Single swaps in a minibinder against a DUF3024 domain-containing protein

The target is a DUF3024 domain-containing protein from Betaproteobacteria.

Target sequence: MAFSEFELKRIEHIIGGYCINISPKDQVTWNLLHFDYDVDKQSITLVEVRPDWRDNTITRRSPFVKITYVKSSQIWKMYWLRQNLQWDRYEPCESVESLEEFVRVVSQDEYGCFFG

Starting binder: MTEEEYARLSDEELERRALEANRRLRAAEEPDEELVREMAQLLRHASDEVAKAVLRRIRAENPRLLILFFEARAIAARERGSRFGRIYELFRNL

Predicted starting complex, target first:
């Protein structure tokens, strides 16, 4: 199941806007690290984008936090990527009710799980 | 060095050591993991102004080190929370 075109535009406005807002404004700095997102089925994943350390011509997209929409409950389940590269429930806030709440929780990063 | 020992260093000493570490890491063929960790600790204890000055120098002279820092930060955040959140905020506002 996939998001509608309307839902995708809303995701771009809120999540895409957040990624732009937290990314560097200077192009040189931006090329070294910035933020973006990916959408897959019912999930939205935030990623860090940076060059590969050994080969700077390769771009790496490193996921760190994900939300998945559950239609029956009308909520988003929130997950974070652990060291073993498994997605775990984000126990401090296992669900959010909106994209805006998701952005707020990630930005607050109360436990240093996303930005440190 | 211990966290307490880093905390006793003046900003001037933190800057001097951070710039020396940058020079050595730039000259090295392979990254010295202990020296990268030491650089991170020095920046963590430095004032905003000193940390930004050092980050600007690294960006100009050794940008691969910044990439490595953010790789290491991502790994640390996945395990037990990162020590680099403040450093990223300074970096993105350079």
């Amino acid at each position: 199941m996939a998001f509608s075109e309307f839902e995708l535009k809303r995701i771009e406005h809120i999540i895409g806007g957040y990624c732009i807002n937290i990314s560097p404004k200077d192009q040189v700095t931006w090329n070294l690290l910035h933020f973006d997102y990916d959408v897959d089925k019912q999930s939205i994943t935030l990623v860090e984008v940076r060059p590969d350390w050994r080969d700077n011509t390769i771009t790496r997209r490193s996921p760190f936090v994900k939300i998945t929409y559950v239609k029956s409950s009308q909520i988003w389940k929130m997950y974070w990527l652990r060291q073993n590269l498994q997605w775990d429930r984000y126990e401090p806030c296992e669900s959010v009710e909106s994209l805006e709440e998701f952005v707020r929780v990630v930005s607050q990063d109360e436990y240093g799980c996303f930005f440190g | 060095m211990t966290e307490e020992e880093y905390a006793r260093l003046s900003d001037e000493e933190l800057e001097r050591r951070a710039l020396e570490a940058n020079r050595r890491l730039r000259a090295a063929e392979e990254p010295d993991e202990e020296l990268v960790r030491e650089m991170a600790q020095l920046l963590r204890h430095a004032s905003d102004e000193v940390a930004k000055a050092v980050l600007r120098r690294i960006r100009a002279e050794n940008p691969r080190l910044l990439i490595l820092f953010f790789e290491a930060r991502a790994i640390a955040a996945r395990e037990r929370g990162s020590r680099f959140g403040r450093i990223y905020e300074l970096f993105r506002n350079l």

None of these binders has been made or tested, and all structures and effects on binding are computed predictions.

(1) The binder swap A51->S ranks about level with the starting design, which serves as the reference. This helix 4 position makes no lasting contact with the target as either alanine or serine, so the added hydroxyl has no partner there. Elsewhere, binder E71 gains packing against target R50, and the backbone of binder R64 loses its hydrogen bond to target W53. The swap is not kept.

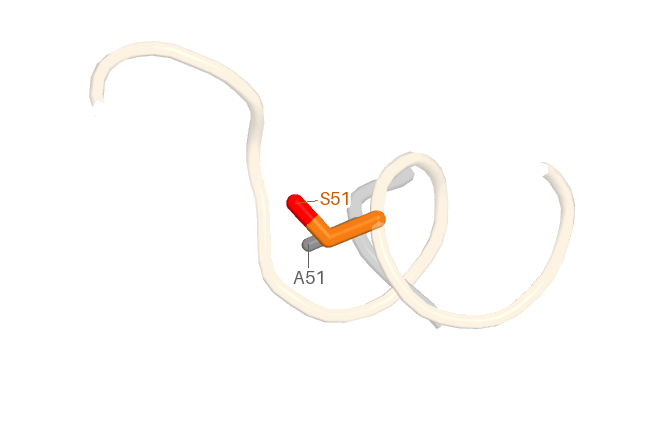
The A51->S site, with the old side chain in gray and the new one in orange; target residues, blue in the close-ups, are too distant to appear here. Dashes in these pictures mark polar contacts in a single prediction; some don't hold up in repeat predictions, and the text doesn't count them.

(2) A77->K leaves the ranking essentially unchanged and is set aside. The loop alanine only grazes the target, whereas lysine forms a salt bridge with target E48, packs against target F114 and hydrogen-bonds to its backbone. Binder R73 meanwhile loses its own bond to that backbone, and binder R78 its backbone bond to target R82. The lysine may largely duplicate work that R73 already does.

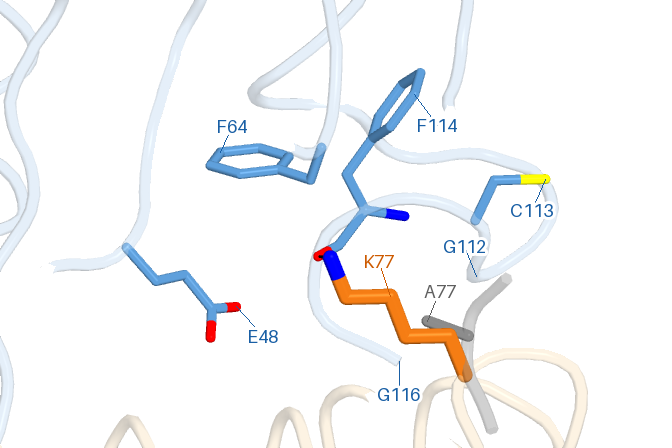
A77->K with target E48, F64, G112, C113, F114 and G116.

(3) With R64->Y, the mutant ranks alongside the reference, which stays in place. The helix 5 arginine lies against target W53 and hydrogen-bonds with it through both side chain and backbone; tyrosine merely brushes target W53 and N56. New packing of binder I67 and E71 on target R50, and of binder F91 on target L33, may make up the difference.

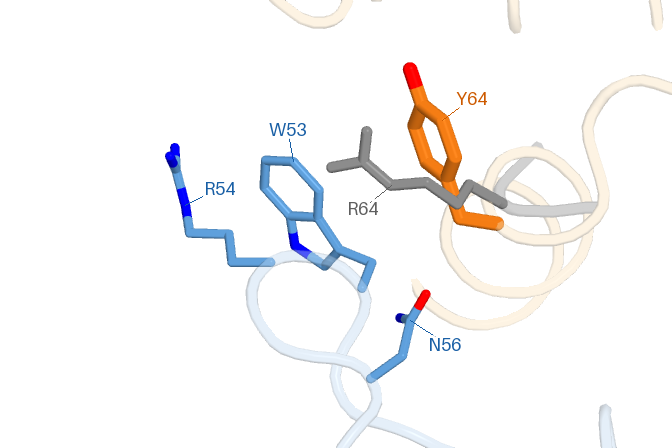
R64->Y with target W53, R54 and N56.

(4) E30->L ranks neither higher nor lower to any real degree and is not carried forward. The loop glutamate forms a salt bridge with target R54, and leucine offers no stable contact in its place, although binder F91 gains packing on target P24. The ion pair appears dispensable, as is common where water can compete for both charges.

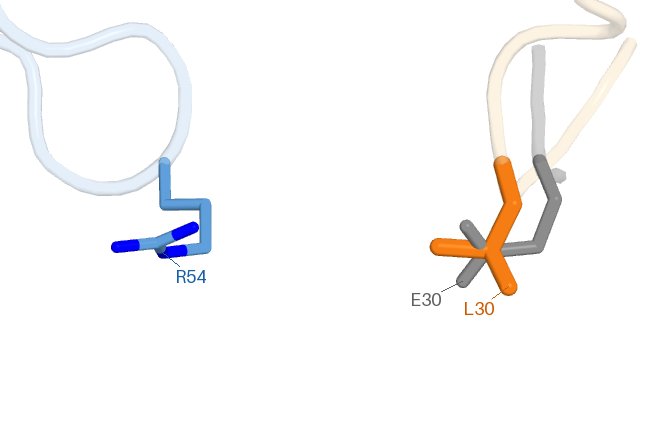
E30->L with target R54.

(5) The Y88->F mutant ranks about the same as the reference and does not replace it. In helix 6, the tyrosine rests against target L33 and F35 and hydrogen-bonds to the backbone of target I22. Phenylalanine cannot make that bond, but it keeps both packing partners and adds target F115. Binder R92 also loses its bond to the backbone of target N21. The ring seems to matter more than the hydroxyl.

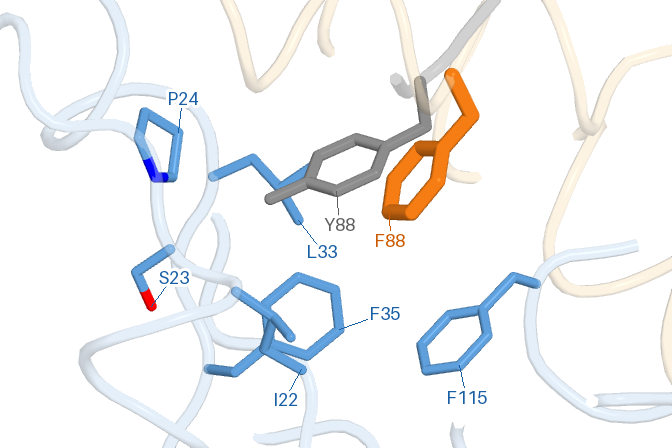
Y88->F with target I22, P24, L33, F35 and F115.

(6) I67->Y ranks lower and is dropped. The helix 5 isoleucine sits against target L32, P51 and W53, a nonpolar group well suited to a hydrocarbon side chain. The mutant has no reliably predicted pose, so its contacts cannot be read. One possibility is that the site has no good place for the polar hydroxyl at the tip of tyrosine.

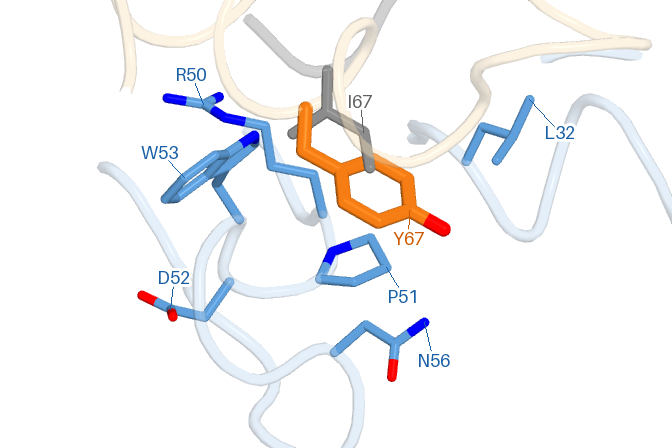
I67->Y with target L32, R50, P51, W53 and N56.

(7) R59->S ranks far lower, so the reference stands. From helix 4, the arginine makes a salt bridge with target D26, lies against target V28 and hydrogen-bonds to target T29. With serine, the binder cannot be placed on the target with confidence. The likely loss is arginine's combination of reach, charge and hydrogen-bond donors.

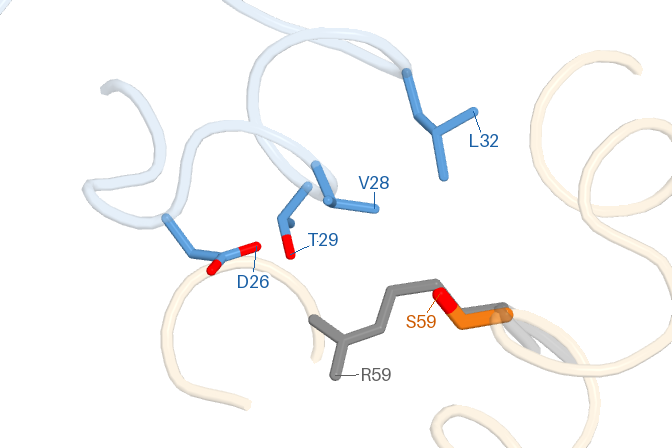
R59->S with target D26, V28, T29 and L32.

(8) The mutant carrying P63->Y also ranks lower and is discarded. The helix 5 proline contacts target L32, while the tyrosine version yields no dependable binding geometry. A large ring may crowd this spot, or the helix may rely on proline's restricted backbone; the prediction does not separate these explanations.

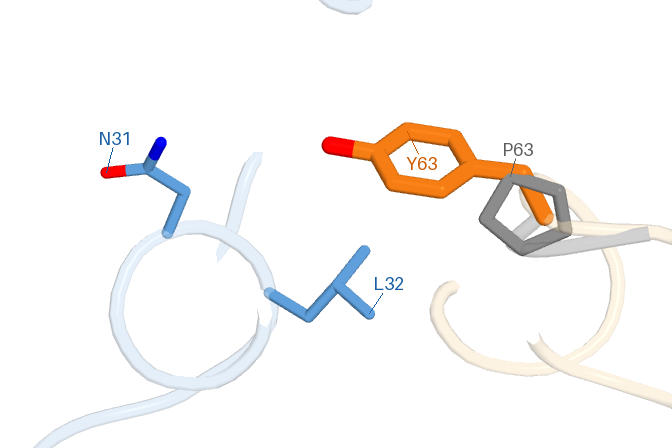
P63->Y with target N31 and L32.

(9) Y88->A ranks lower than the reference and is not retained. Alanine keeps neither the packing on target L33 and F35 nor the bond to the backbone of target I22. Hydrogen bonds from binder R64, R73 and R92, to target W53, F114 and N21 respectively, are lost as well. Since phenylalanine is tolerated here, the missing ring is the probable cause, and its packing may help seat the rest of the binder.

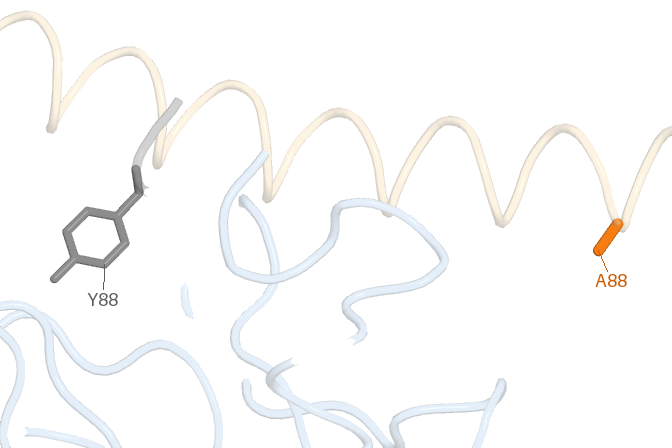
The Y88->A site, with the old binder superimposed on the new pose and no target residue near enough to draw.

(10) E30->S makes no appreciable difference to the ranking, and the glutamate stays. Like leucine, serine gives up the salt bridge with target R54 and finds no other regular partner. Binder R59 gains contact with target L32, while the backbone bond from binder R64 to target W53 disappears. Tolerance of both a nonpolar and a small polar residue suggests that little depends on this side chain.

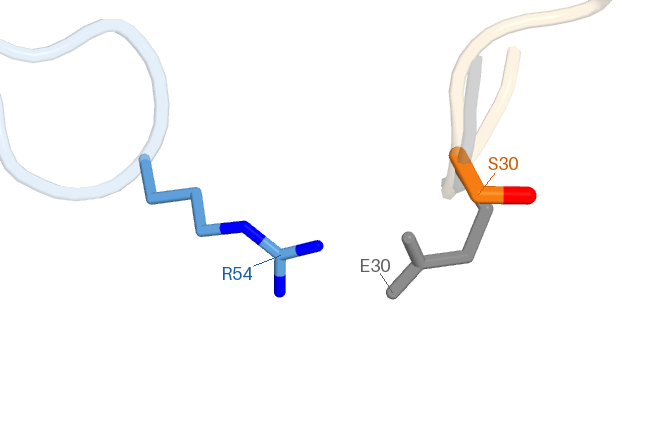
E30->S with target R54.

(11) For R59->G the ranking is lower, and the swap is rejected. Glycine has no side chain to reach target D26, V28 or T29, and the mutant's pose is uncertain. Its flexibility could also loosen helix 4, but serine fares poorly too, which points to the absent arginine as the shared cause.

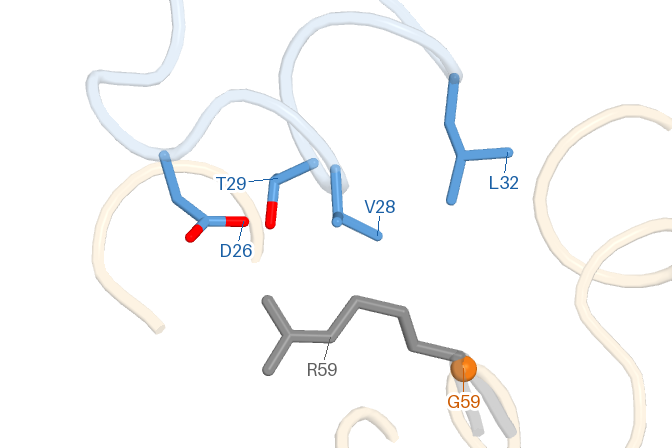
R59->G with target D26, V28, T29 and L32.

(12) R78->Q ranks on a par with the reference and is not adopted. The loop arginine runs along target L81, R82 and Q83, and its backbone hydrogen-bonds to R82. The shorter, neutral glutamine retains only the packing on R82 and Q83. Neither the positive charge nor the lost contacts seem to contribute much.

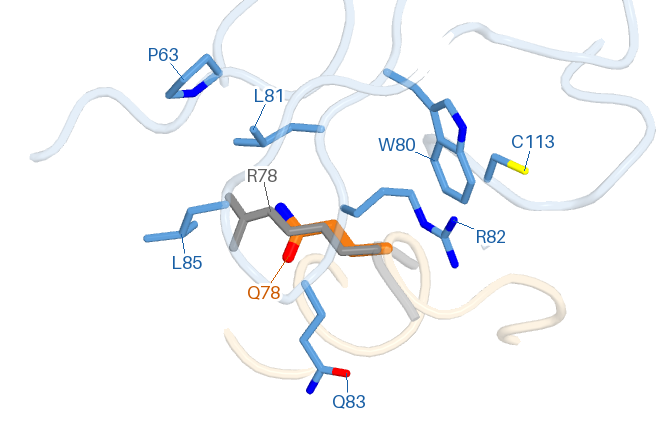
R78->Q with target W80, L81, R82 and Q83.

(13) The ranking holds roughly steady with R73->P, leaving the reference as it is. Proline removes this helix 5 residue's salt bridge with target E48 and its bond to the backbone of target F114. Binder P63 and R78 also lose contacts, while binder R92 gains a backbone-to-backbone bond with target K25. The contacts do not explain why these losses, and a residue that usually disrupts helices, cost so little.

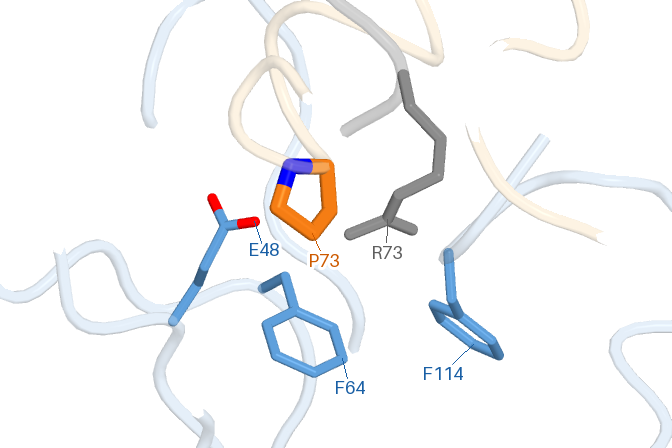
R73->P with target E48, F64 and F114, the old binder superimposed on the new pose.

(14) I67->F ranks close to the reference and is not taken forward. Phenylalanine preserves the packing on target L32, P51 and W53 and extends it to target N56. Nearby contacts rearrange: binder R59 takes over from P63 against target L32, and binder F70 and E71 pack against target R50 and W53, respectively. Because this ring fits, the lower rank of tyrosine is more plausibly due to its hydroxyl than to its bulk.

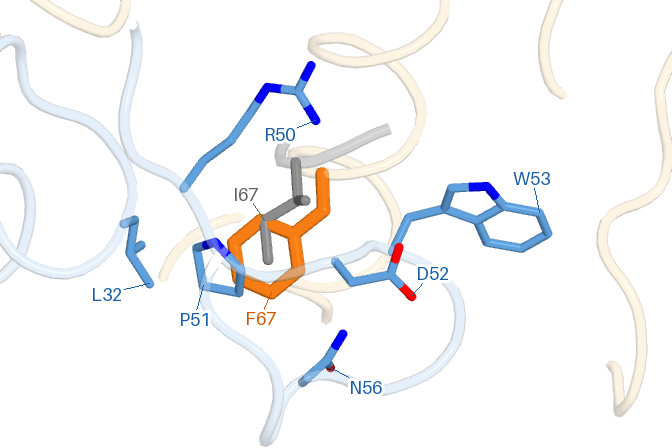
I67->F with target L32, R50, P51, W53 and N56.

(15) R59->Y ranks lower, and arginine is retained. No trustworthy pose emerges to show whether tyrosine can replace any of the contacts with target D26, V28 and T29. Taken with serine and glycine, this suggests that size alone is insufficient and that the site prefers a long, flexible side chain with a charged, hydrogen-bonding tip.

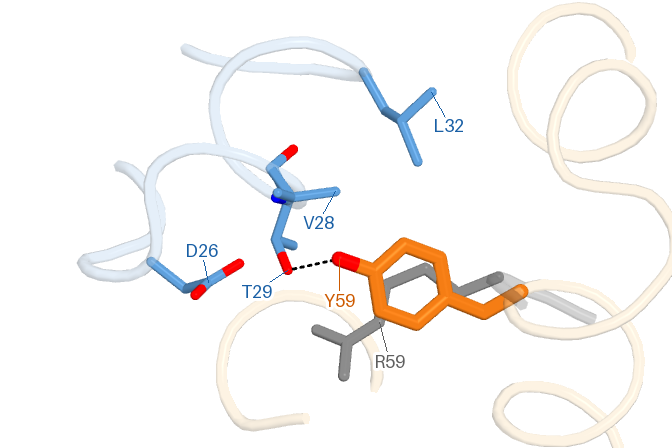
R59->Y with target D26, V28, T29 and L32.

(16) The R78->I mutant ranks much like the reference, which is again unchanged. Isoleucine keeps no persistent hold on target L81, R82 or Q83. Binder R73 loses its links to target E48 and F114, and binder R64 its backbone bond to target W53, while binder E71 and F84 gain packing on target R50 and F115, respectively. As with glutamine, the arginine's contacts appear expendable.

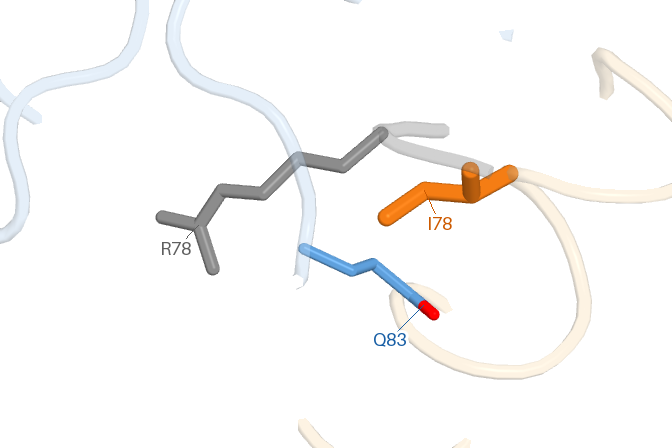
R78->I with target Q83, the old binder superimposed on the new pose.

(17) R64->Q ranks higher, and this mutant becomes the reference. Glutamine keeps the bond from its own backbone to target W53 but gives up arginine's side-chain bond and packing there. Binder E71 gains packing on target R50, and binder F91 on target L33. Those gains also occur with tyrosine, which brings no improvement, so they cannot be the whole explanation. A smaller, neutral polar side chain may simply sit more easily beside W53.

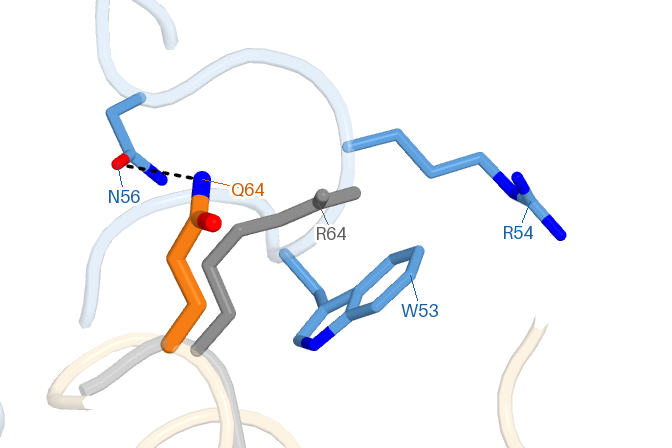
R64->Q with target W53, R54 and N56.

(18) N93->E, made on the Q64 background, ranks lower and is not kept. Neither residue at this helix 6 position has a sustained contact with the target. Binder R92 gains a bond to the backbone of target I22, but the backbone-to-backbone bond between binder G85 and target F115 is lost. The effect appears indirect, perhaps because the added negative charge alters how helix 6 sits.

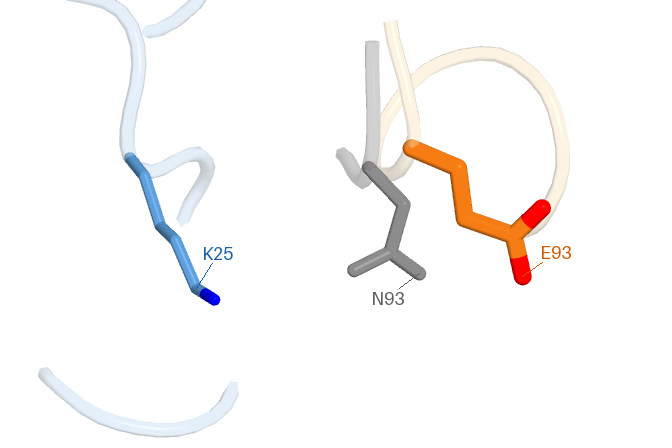
N93->E with target K25.

(19) R83->A, also made on the Q64 background, ranks far higher and becomes the reference. Neither side chain at this helix 6 position holds a contact with the target, yet the pose shifts. Binder F70 now packs against target R50, while binder E71 trades its packing on R50 for a salt bridge and also rests against target W53. Binder R59 loses its salt bridge with target D26, and binder R78 leaves target L81. Replacing a long, charged residue with a small, helix-favoring one may let the binder settle differently, though the contacts do not establish the cause.

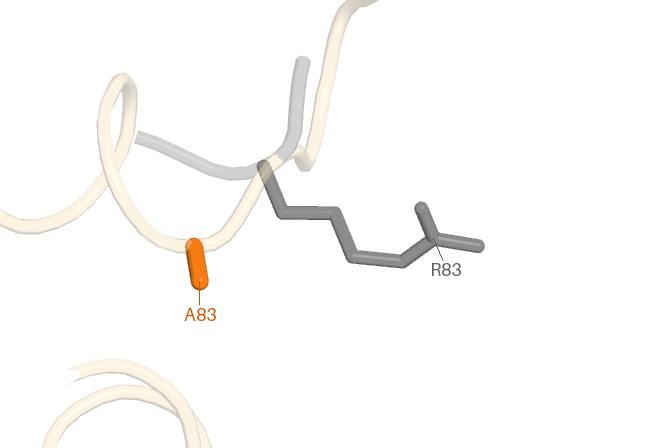
The R83->A site, with the old binder superimposed on the new pose and no target residue within drawing range.

The best design carries R64->Q and R83->A. It ranks far higher than the starting binder, and its interface is predicted with confidence.

Final binder: MTEEEYARLSDEELERRALEANRRLRAAEEPDEELVREMAQLLRHASDEVAKAVLRRIRAENPQLLILFFEARAIAARERGSAFGRIYELFRNL

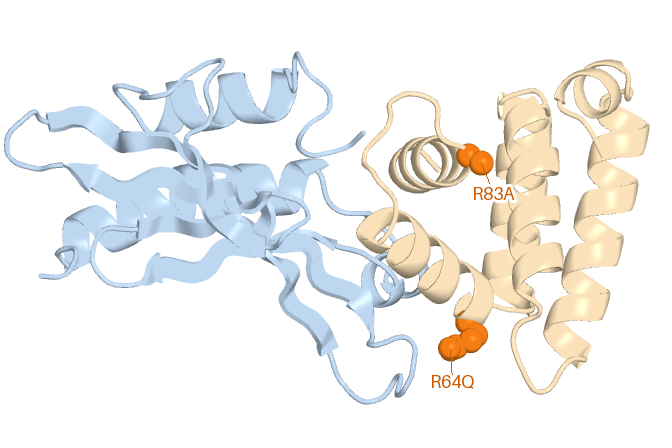
The whole final complex, with the target in pale blue, the binder in pale orange and the side chains that differ from the start as orange spheres.

The predictions favor a binder that covers the target's nonpolar surface with helices 5 and 6. Binder position 67 needs a hydrophobic side chain, isoleucine or phenylalanine, against target L32, P51 and W53. Position 88 needs a ring, tyrosine or phenylalanine; in the final model Y88 packs against target L33, E48 and F115 and hydrogen-bonds to E48. Proline is preferred to tyrosine at 63, beside target L32. Binder P31, L68, F70, F91 and R92 extend the packing, although these positions are not varied.

Among polar residues, the predictions favor arginine at binder position 59, which in the final model packs against and hydrogen-bonds to target T29 without the D26 salt bridge. Glutamine is favored at 64, where it ends up bonded to the backbone of target W53. Binder E71 and R73 pair with target R50 and E48, and the binder backbone at 75 and 76 bonds to target Q83. Salt bridges are not all equally valuable, however: those from binder positions 30 and 73 can be removed at little predicted cost, and adding one at 77 brings no gain.

The swaps to avoid in the binder, by these predictions, are tyrosine at 63 or 67, alanine at 88, and serine, glycine or tyrosine at 59. Positions without direct contact also count: alanine is strongly favored over arginine at 83, and asparagine is favored over glutamate at 93.